The target is the SPOR domain of Stage II sporulation protein B from Bacillus subtilis.

Target sequence: EGTYKTYAVQAGKFSNEKGAETLTEQLTEKGYSAVSLSKDDGYTYVIAGLASEKEVSQQLGQVLIDSDFEAWGGKE

Starting minibinder sequence: SPKILELEVSKKTHEIFKEADKELRKLIKILKTSTDKKERAEAFAKIQKIQKKLFKAVVEDFKNQGLSGDPFQVVYFRLPNN

Folding the sequences together gives this model.
Amino acid sequence: EGTYKTYAVQAGKFSNEKGAETLTEQLTEKGYSAVSLSKDDGYTYVIAGLASEKEVSQQLGQVLIDSDFEAWGGKE
Amino acid sequence: SPKILELEVSKKTHEIFKEADKELRKLIKILKTSTDKKERAEAFAKIQKIQKKLFKAVVEDFKNQGLSGDPFQVVYFRLPNN
């Protein structure tokens, strides 16, 4: 059986795990579900907004940003 | 527009996501259209409950793929080099 694609909103991208850990903890404290994901490109990504369709994930990301800008992109 | 990352999962995990998308679409519509604070708060809470379920499924799927993660409050995974 092959692999299947799902999608996530990139809440943050960090060159080290500590930054990603901090953002993940902040999101969790605010009631969001988030996970840090290290990739072979040397970056650690904080992801949220999981969905099977790219469109749904995008809408989740936008709705979450609109509802709590500080939790997603307001810190940058 | 938020940046989107693509994740690879098993068929089992993907089916869980497909089913969840049906309810997520309804809840997102509520957040986009409702002005009732209680209705919006309930929709947000339901979305987060679904998100926790999906994250649990993805974490388990990544473990089955041989990826490692910290099981505490913050979970980290290292994707294989491909």
């Amino acid at each position: 059986e092959g692999t299947y694609k799902t999608y996530a909103v990139q809440a943050g991208k960090f060159s080290n795990e500590k930054g990603a850990e901090t953002l993940t903890e902040q999101l969790t404290e605010k009631g969001y579900s988030a996970v840090s994901l290290s990739k072979d490109d040397g970056y650690t990504y904080v992801i949220a907004g999981l969905a099977s369709e790219k469109e749904v994930s995008q809408q989740l990301g936008q709705v979450l940003i609109d509802s709590d800008f500080e939790a997603w992109g307001g810190k940058e | 527009s938020p940046k989107i990352l693509e994740l690879e999962v098993s068929k089992k995990t993907h089916e869980i996501f497909k089913e969840a998308d049906k309810e997520l679409r309804k809840l997102i519509k509520i957040l986009k259209t409702s002005t009732d604070k209680k209705e919006r708060a309930e929709a947000f809470a339901k979305i987060q409950k679904i998100q926790k379920k999906l994250f649990k499924a993805v974490v388990e799927d990544f473990k089955n793929q041989g990826l490692s993660g910290d099981p505490f409050q913050v979970v980290y995974f290292r994707l294989p080099n491909n």

All structures and effects on binding described here are computed rather than measured.

## Mutant 1

Following Leu5Ile, Val9Met and Val59Phe, the binder is predicted to bind about as strongly as the starting design, which remains the reference. Positions 5 and 9 keep their backbone hydrogen bonds to target Ala8 and Tyr4, suggesting that this strand pairing tolerates different hydrophobic side chains. Neither residue at 59 makes steady target contact.

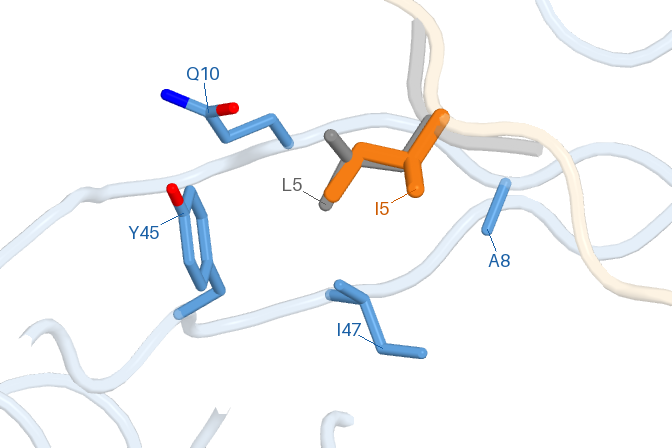
Leu5Ile beside target Ala8, Gln10, Tyr45 and Ile47, with the old side chain gray, the new one orange and target residues blue. Only one of the repeated predictions is pictured each time, with dashes for its possible hydrogen bonds; some don't hold up in repeat predictions, and the text doesn't count them.

## Mutant 2

Introducing Lys3Pro and Arg25Lys decreases predicted affinity, so the reference stands. Pro3 preserves the backbone bond to target Gln10, and Lys25 stays against target Val56 while adding a salt bridge to Glu53. These contacts do not explain the decline, although binder Ile4 and Leu5 lose some packing nearby.

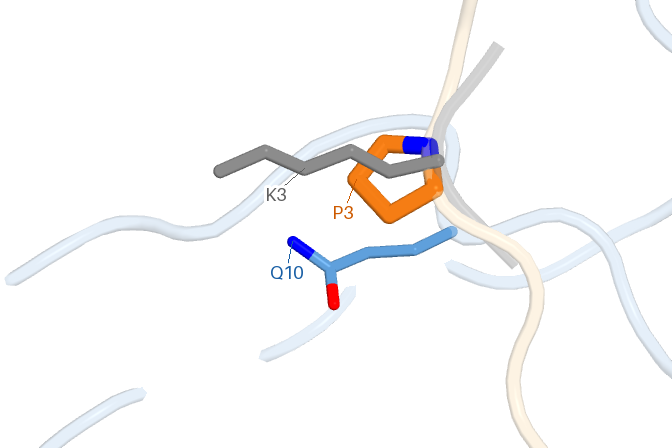
Lys3Pro beside target Gln10.

## Mutant 3

Against the reference, Pro2Leu with Val75Ile has the advantage in predicted binding, and both mutations are carried forward. Leu2 retains proline's contacts with target Gly61 and Ile65 and also reaches Val9 and Gln62. Ile75 supplements its backbone bond to target Ser36 with packing against Glu17 and Ser36 through Ser38. Either larger side chain may help by burying more surface.

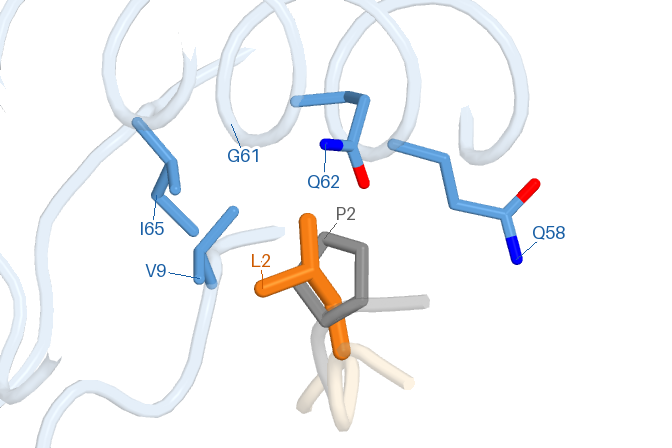
Pro2Leu among target Val9, Gly61, Gln62 and Ile65.

## Mutant 4

With Phe77Leu and Arg78Lys in place, the binder is expected to bind worse, and the pair is dropped. Leu77 meets target Val35 as phenylalanine did, and Lys78 rests against target Thr28, which arginine only grazed. The cause may lie elsewhere, since binder Leu2 and Leu7 lose target Ile65 and Ile47, respectively.

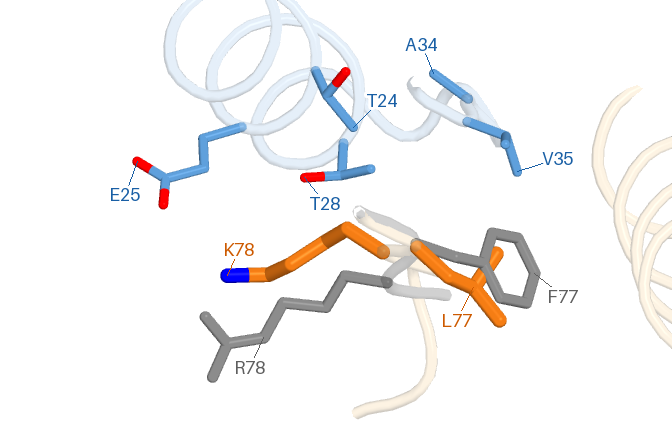
Arg78Lys and Phe77Leu near target Glu25, Thr28, Ala34 and Val35.

## Mutant 5

Gln65Arg with Phe77Leu is essentially neutral for predicted binding, leaving the reference unchanged. Position 65 has no stable target contact before or after, and Leu77 again touches target Val35. Leucine therefore seems an adequate substitute for the ring, at least in this combination.

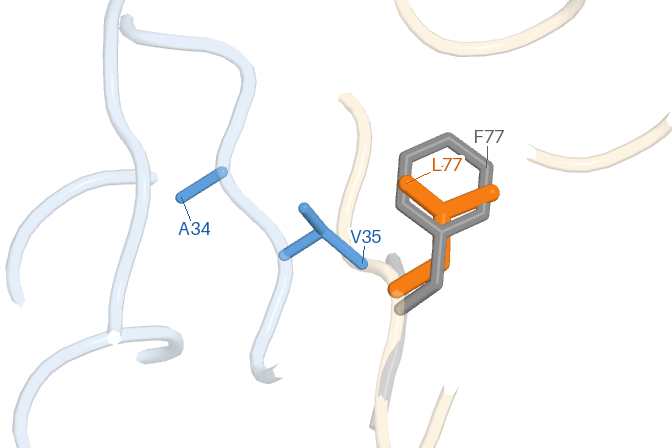
Phe77Leu beside target Ala34 and Val35.

## Mutant 6

When Ile4His, Arg25Ser and Phe55Arg are made, predicted binding falls sharply, and none is kept. His4 gains hydrogen bonds to target Ser57 but loses Tyr7, Ala8 and Lys54, while Ser25 scarcely reaches target Val56. Arg55 bonds to the backbone of target Ala34 but gives up the ring's contacts with Ser33, Ile47, Ala48 and Leu50. Placing a charge on this largely nonpolar patch is probably costly, though the three effects cannot be separated.

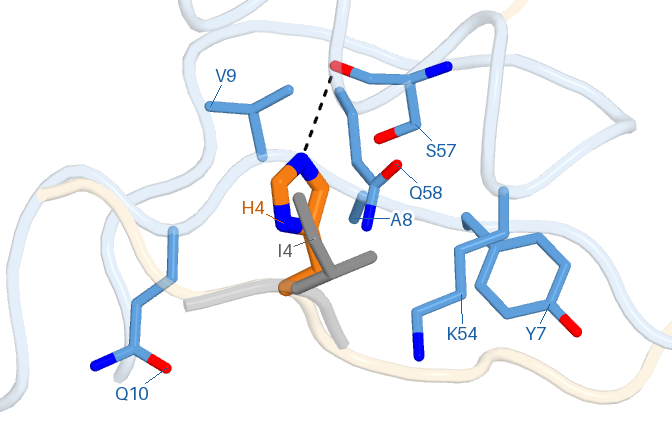
Ile4His among target Tyr7, Ala8, Val9, Lys54, Ser57 and Gln58.

## Mutant 7

Following His14Phe, Pro71Gly and Arg78Lys, the binder is predicted to bind more strongly and becomes the reference. Phe14 keeps target Tyr4 and adds Lys5. Gly71 forms a backbone hydrogen bond with target Asp40, perhaps because glycine frees a loop that proline constrained. Lys78, like arginine, makes only glancing contact, so the other two mutations are the likelier contributors.

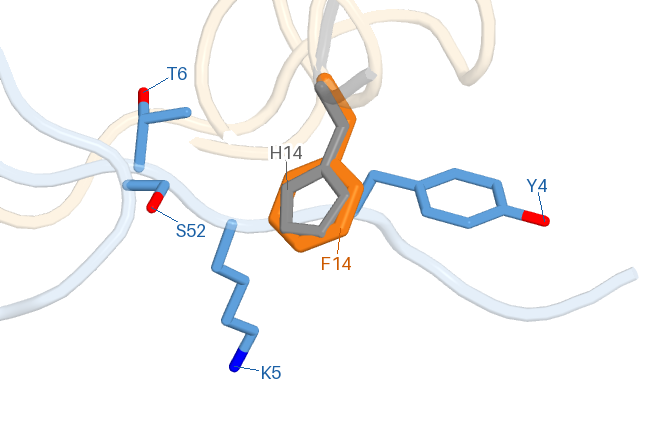
His14Phe near target Tyr4, Lys5, Thr6 and Ser52.

## Mutant 8

Introducing Phe14His and Gly71Trp lowers computed affinity, and the reference is retained. His14 touches only target Tyr4, while Trp71 loses the bond to target Asp40 and finds no lasting contact in return. This supports a role for Phe14, Gly71 or both, without distinguishing them.

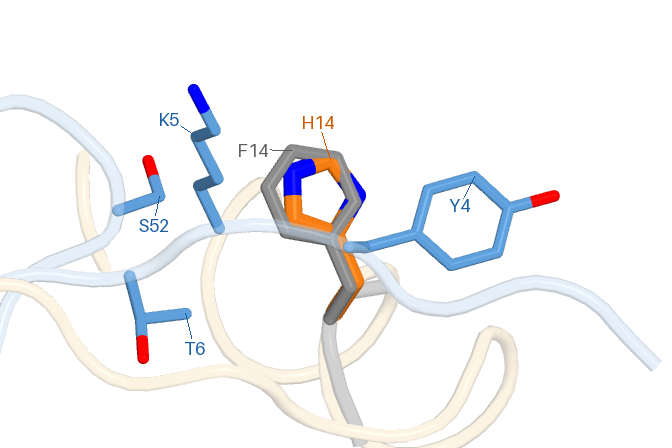
Phe14His near target Tyr4, Lys5, Thr6 and Ser52.

## Mutant 9

Ile4Val with Phe14Trp roughly ties the reference in predicted binding and is not adopted. The shorter Val4 holds target Tyr7, Lys54 and Gln58 but loses Ala8, Val9 and Ser57. Trp14 retains only target Tyr4. A new salt bridge between binder Lys18 and target Glu53 may offset these losses.

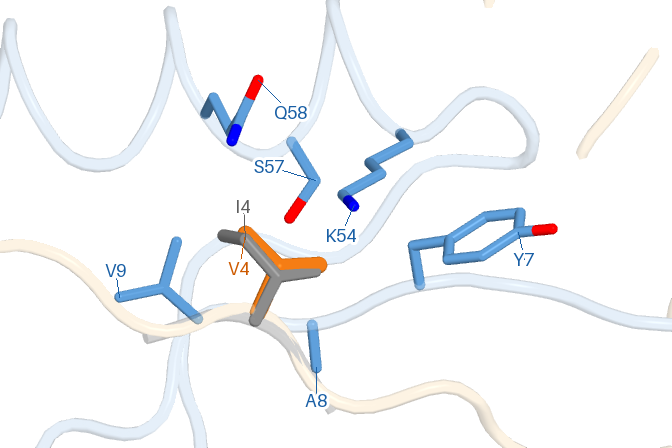
Ile4Val among target Tyr7, Val9, Lys54 and Gln58.

## Mutant 10

With Phe17Ile, Gln51Leu and Val58Leu in place, expected binding is about the same, and the reference stands. Ile17 preserves contact with target Thr6 and Leu50 through Ser52, and Leu58 still meets target Leu50. Leu51 exchanges a hydrogen bond to that residue's backbone for nonpolar contact with target Leu60, possibly an even trade.

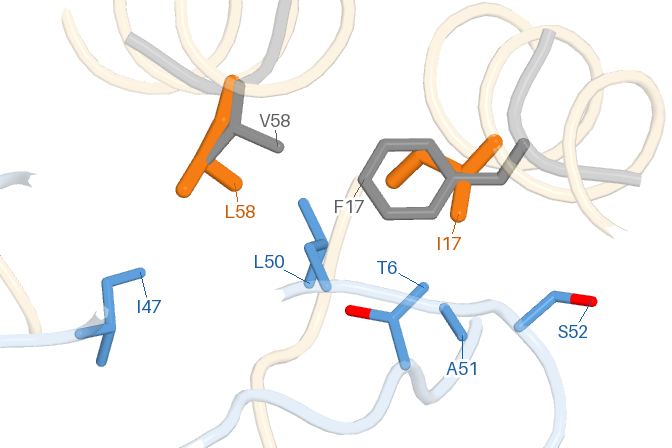
Phe17Ile and Val58Leu around target Thr6, Leu50, Ala51 and Ser52.

## Mutant 11

Lys3Pro with Phe72Trp is a gain for predicted binding and gives the new reference. Trp72 keeps target Leu37, Lys39 and Tyr45, and its larger ring also covers Ser38. Pro3 engages target Gln10 just as lysine did. The added contact points to tryptophan, although neither mutation is tested alone.

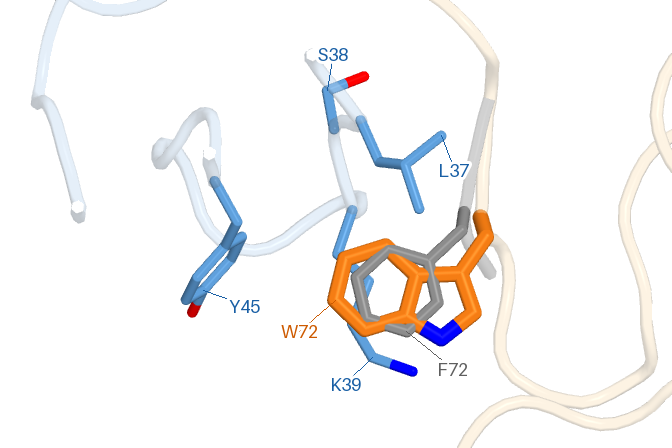
Phe72Trp against target Leu37, Ser38, Lys39 and Tyr45.

## Mutant 12

When Gln48Lys and Tyr76Gly are made, modelled binding goes down, and both are discarded. Lys48 keeps target Tyr32 and adds Gly31 and a hydrogen bond to the Lys30 backbone. Gly76 still pairs with target Ser36 but has no side chain to cover Glu21, Thr24 and Glu25 on the target helix, the likelier source of the loss.

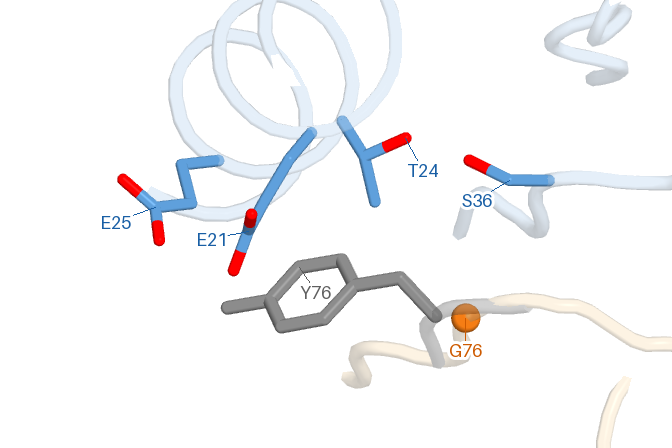
Tyr76Gly beside target Glu21, Thr24, Glu25 and Ser36.

## Mutant 13

Following Phe17Thr and Asp21Ser, predicted binding is about as strong as before, so the reference is unchanged. Thr17 loses target Leu50 but keeps Thr6, Ala51 and Ser52. Ser21 still hydrogen-bonds to target Ser52 and removes a negative charge near Glu53, which may compensate for the reduced packing.

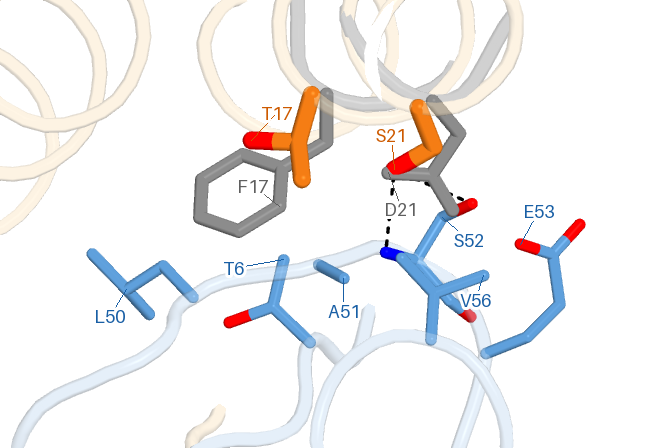
Phe17Thr and Asp21Ser near target Thr6, Leu50, Ser52 and Glu53.

## Mutant 14

Introducing Asp21Leu and Ile75Met leaves computed affinity essentially unchanged, and neither is retained. Leu21 replaces hydrogen bonds to target Ser52 and Glu53 with packing against Glu53 and Val56, suggesting that those bonds are replaceable. Met75 reproduces the contacts of isoleucine, including the backbone bond to target Ser36.

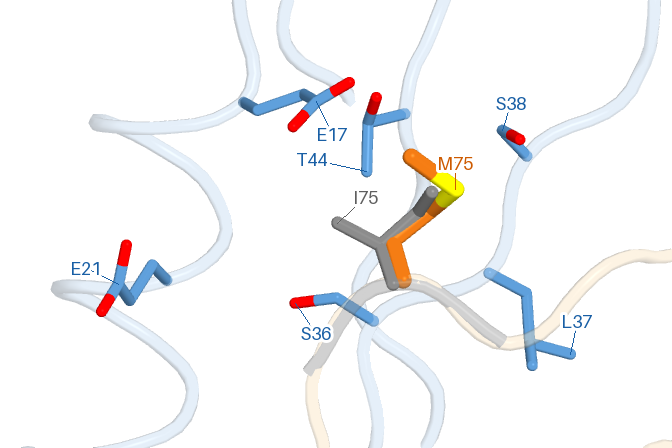
Ile75Met among target Glu17, Ser36, Leu37, Ser38 and Thr44.

## Mutant 15

Comparing Leu2Pro and Phe55Met with the reference gives the reference the predicted advantage, so it stays. Pro2 keeps target Val9 and Ile65 and adds Gly61 and Trp72, whereas Met55 loses target Val35 and Ile47. Methionine may fill this patch less well than a ring, but the proline also reverses part of mutant 3 and could contribute.

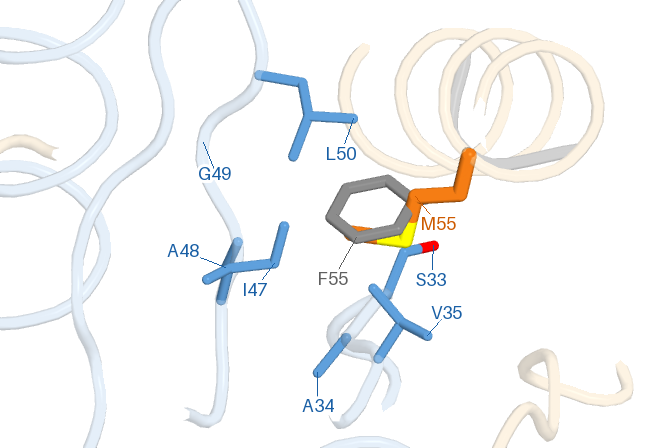
Phe55Met over target Ser33, Val35, Ile47 and Leu50.

## Mutant 16

With Tyr76Gly and Pro80Ala in place, binding is expected to weaken, and both are set aside. Gly76 again leaves target Glu21, Thr24 and Glu25. Ala80 gains a backbone hydrogen bond to target Ser33 but loses proline's packing around Thr28, Gly31 and Tyr32. A second decline with Gly76 implicates the missing ring, or glycine's flexibility within a strand.

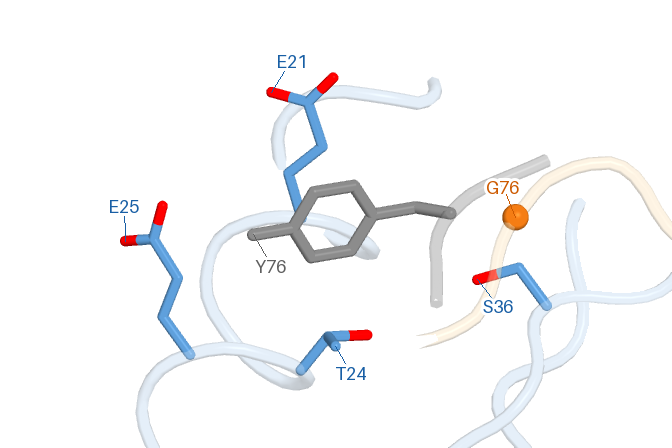
Tyr76Gly near target Glu21, Thr24, Glu25 and Ser36.

## Mutant 17

Tyr76Phe with Lys78Thr makes little difference to predicted binding and is not carried forward. Phe76 preserves all of tyrosine's contacts, suggesting that the ring matters more than the hydroxyl. Thr78 lies against target Thr28, replacing a hydrogen bond from the binder backbone.

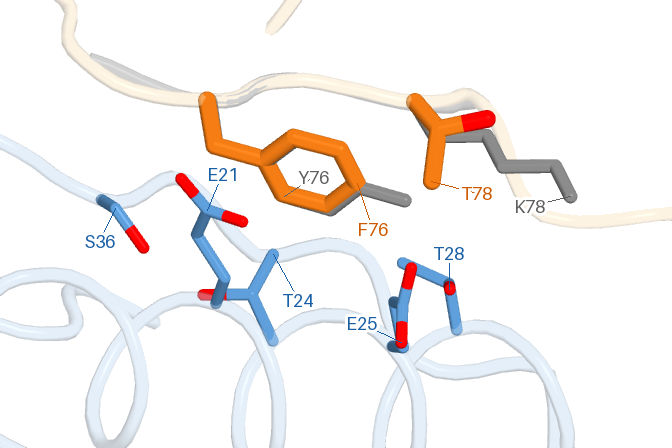
Tyr76Phe and Lys78Thr beside target Glu21, Thr24, Glu25 and Thr28.

## The final design and the target's preferences

The best design is mutant 11, which is predicted to bind far better than the start. It carries Pro2Leu, Lys3Pro, His14Phe, Pro71Gly, Phe72Trp, Val75Ile and Arg78Lys.

Final sequence: SLPILELEVSKKTFEIFKEADKELRKLIKILKTSTDKKERAEAFAKIQKIQKKLFKAVVEDFKNQGLSGDGWQVIYFKLPNN

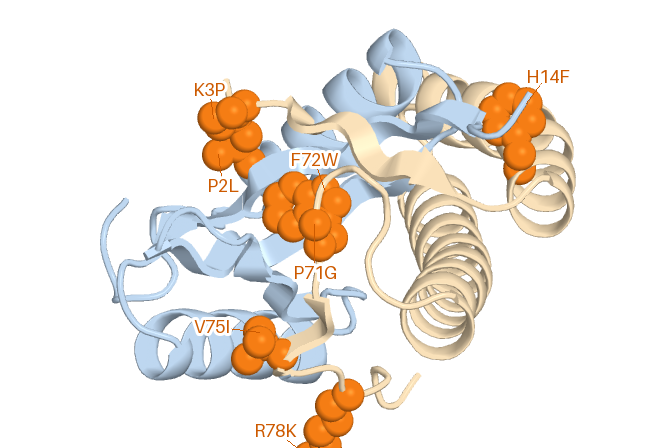
The final complex, with the target pale blue, the binder pale orange and side chains that differ from the start as orange spheres.

The predictions favor a binder that pairs its backbone with two target segments, Tyr4 to Gln10 and Ser36 to Asp40, and covers the adjacent surfaces with hydrophobic side chains. Around the first, they favor leucine at binder position 2, a branched aliphatic residue at 4 and a large aromatic at 14. Around the second, they favor glycine at 71, tryptophan at 72, isoleucine or methionine at 75 and tyrosine or phenylalanine at 76. Binder Phe55 covers the patch formed by target Val35, Ile47 and Leu50, while binder positions 17 and 21 accept varied chemistry.

Because every mutant combines mutations, these individual preferences remain inferences. The predictions disfavor combinations that put polar or charged residues at 4 and 55, remove the ring at 55 or 76, or replace Gly71 with a bulky side chain.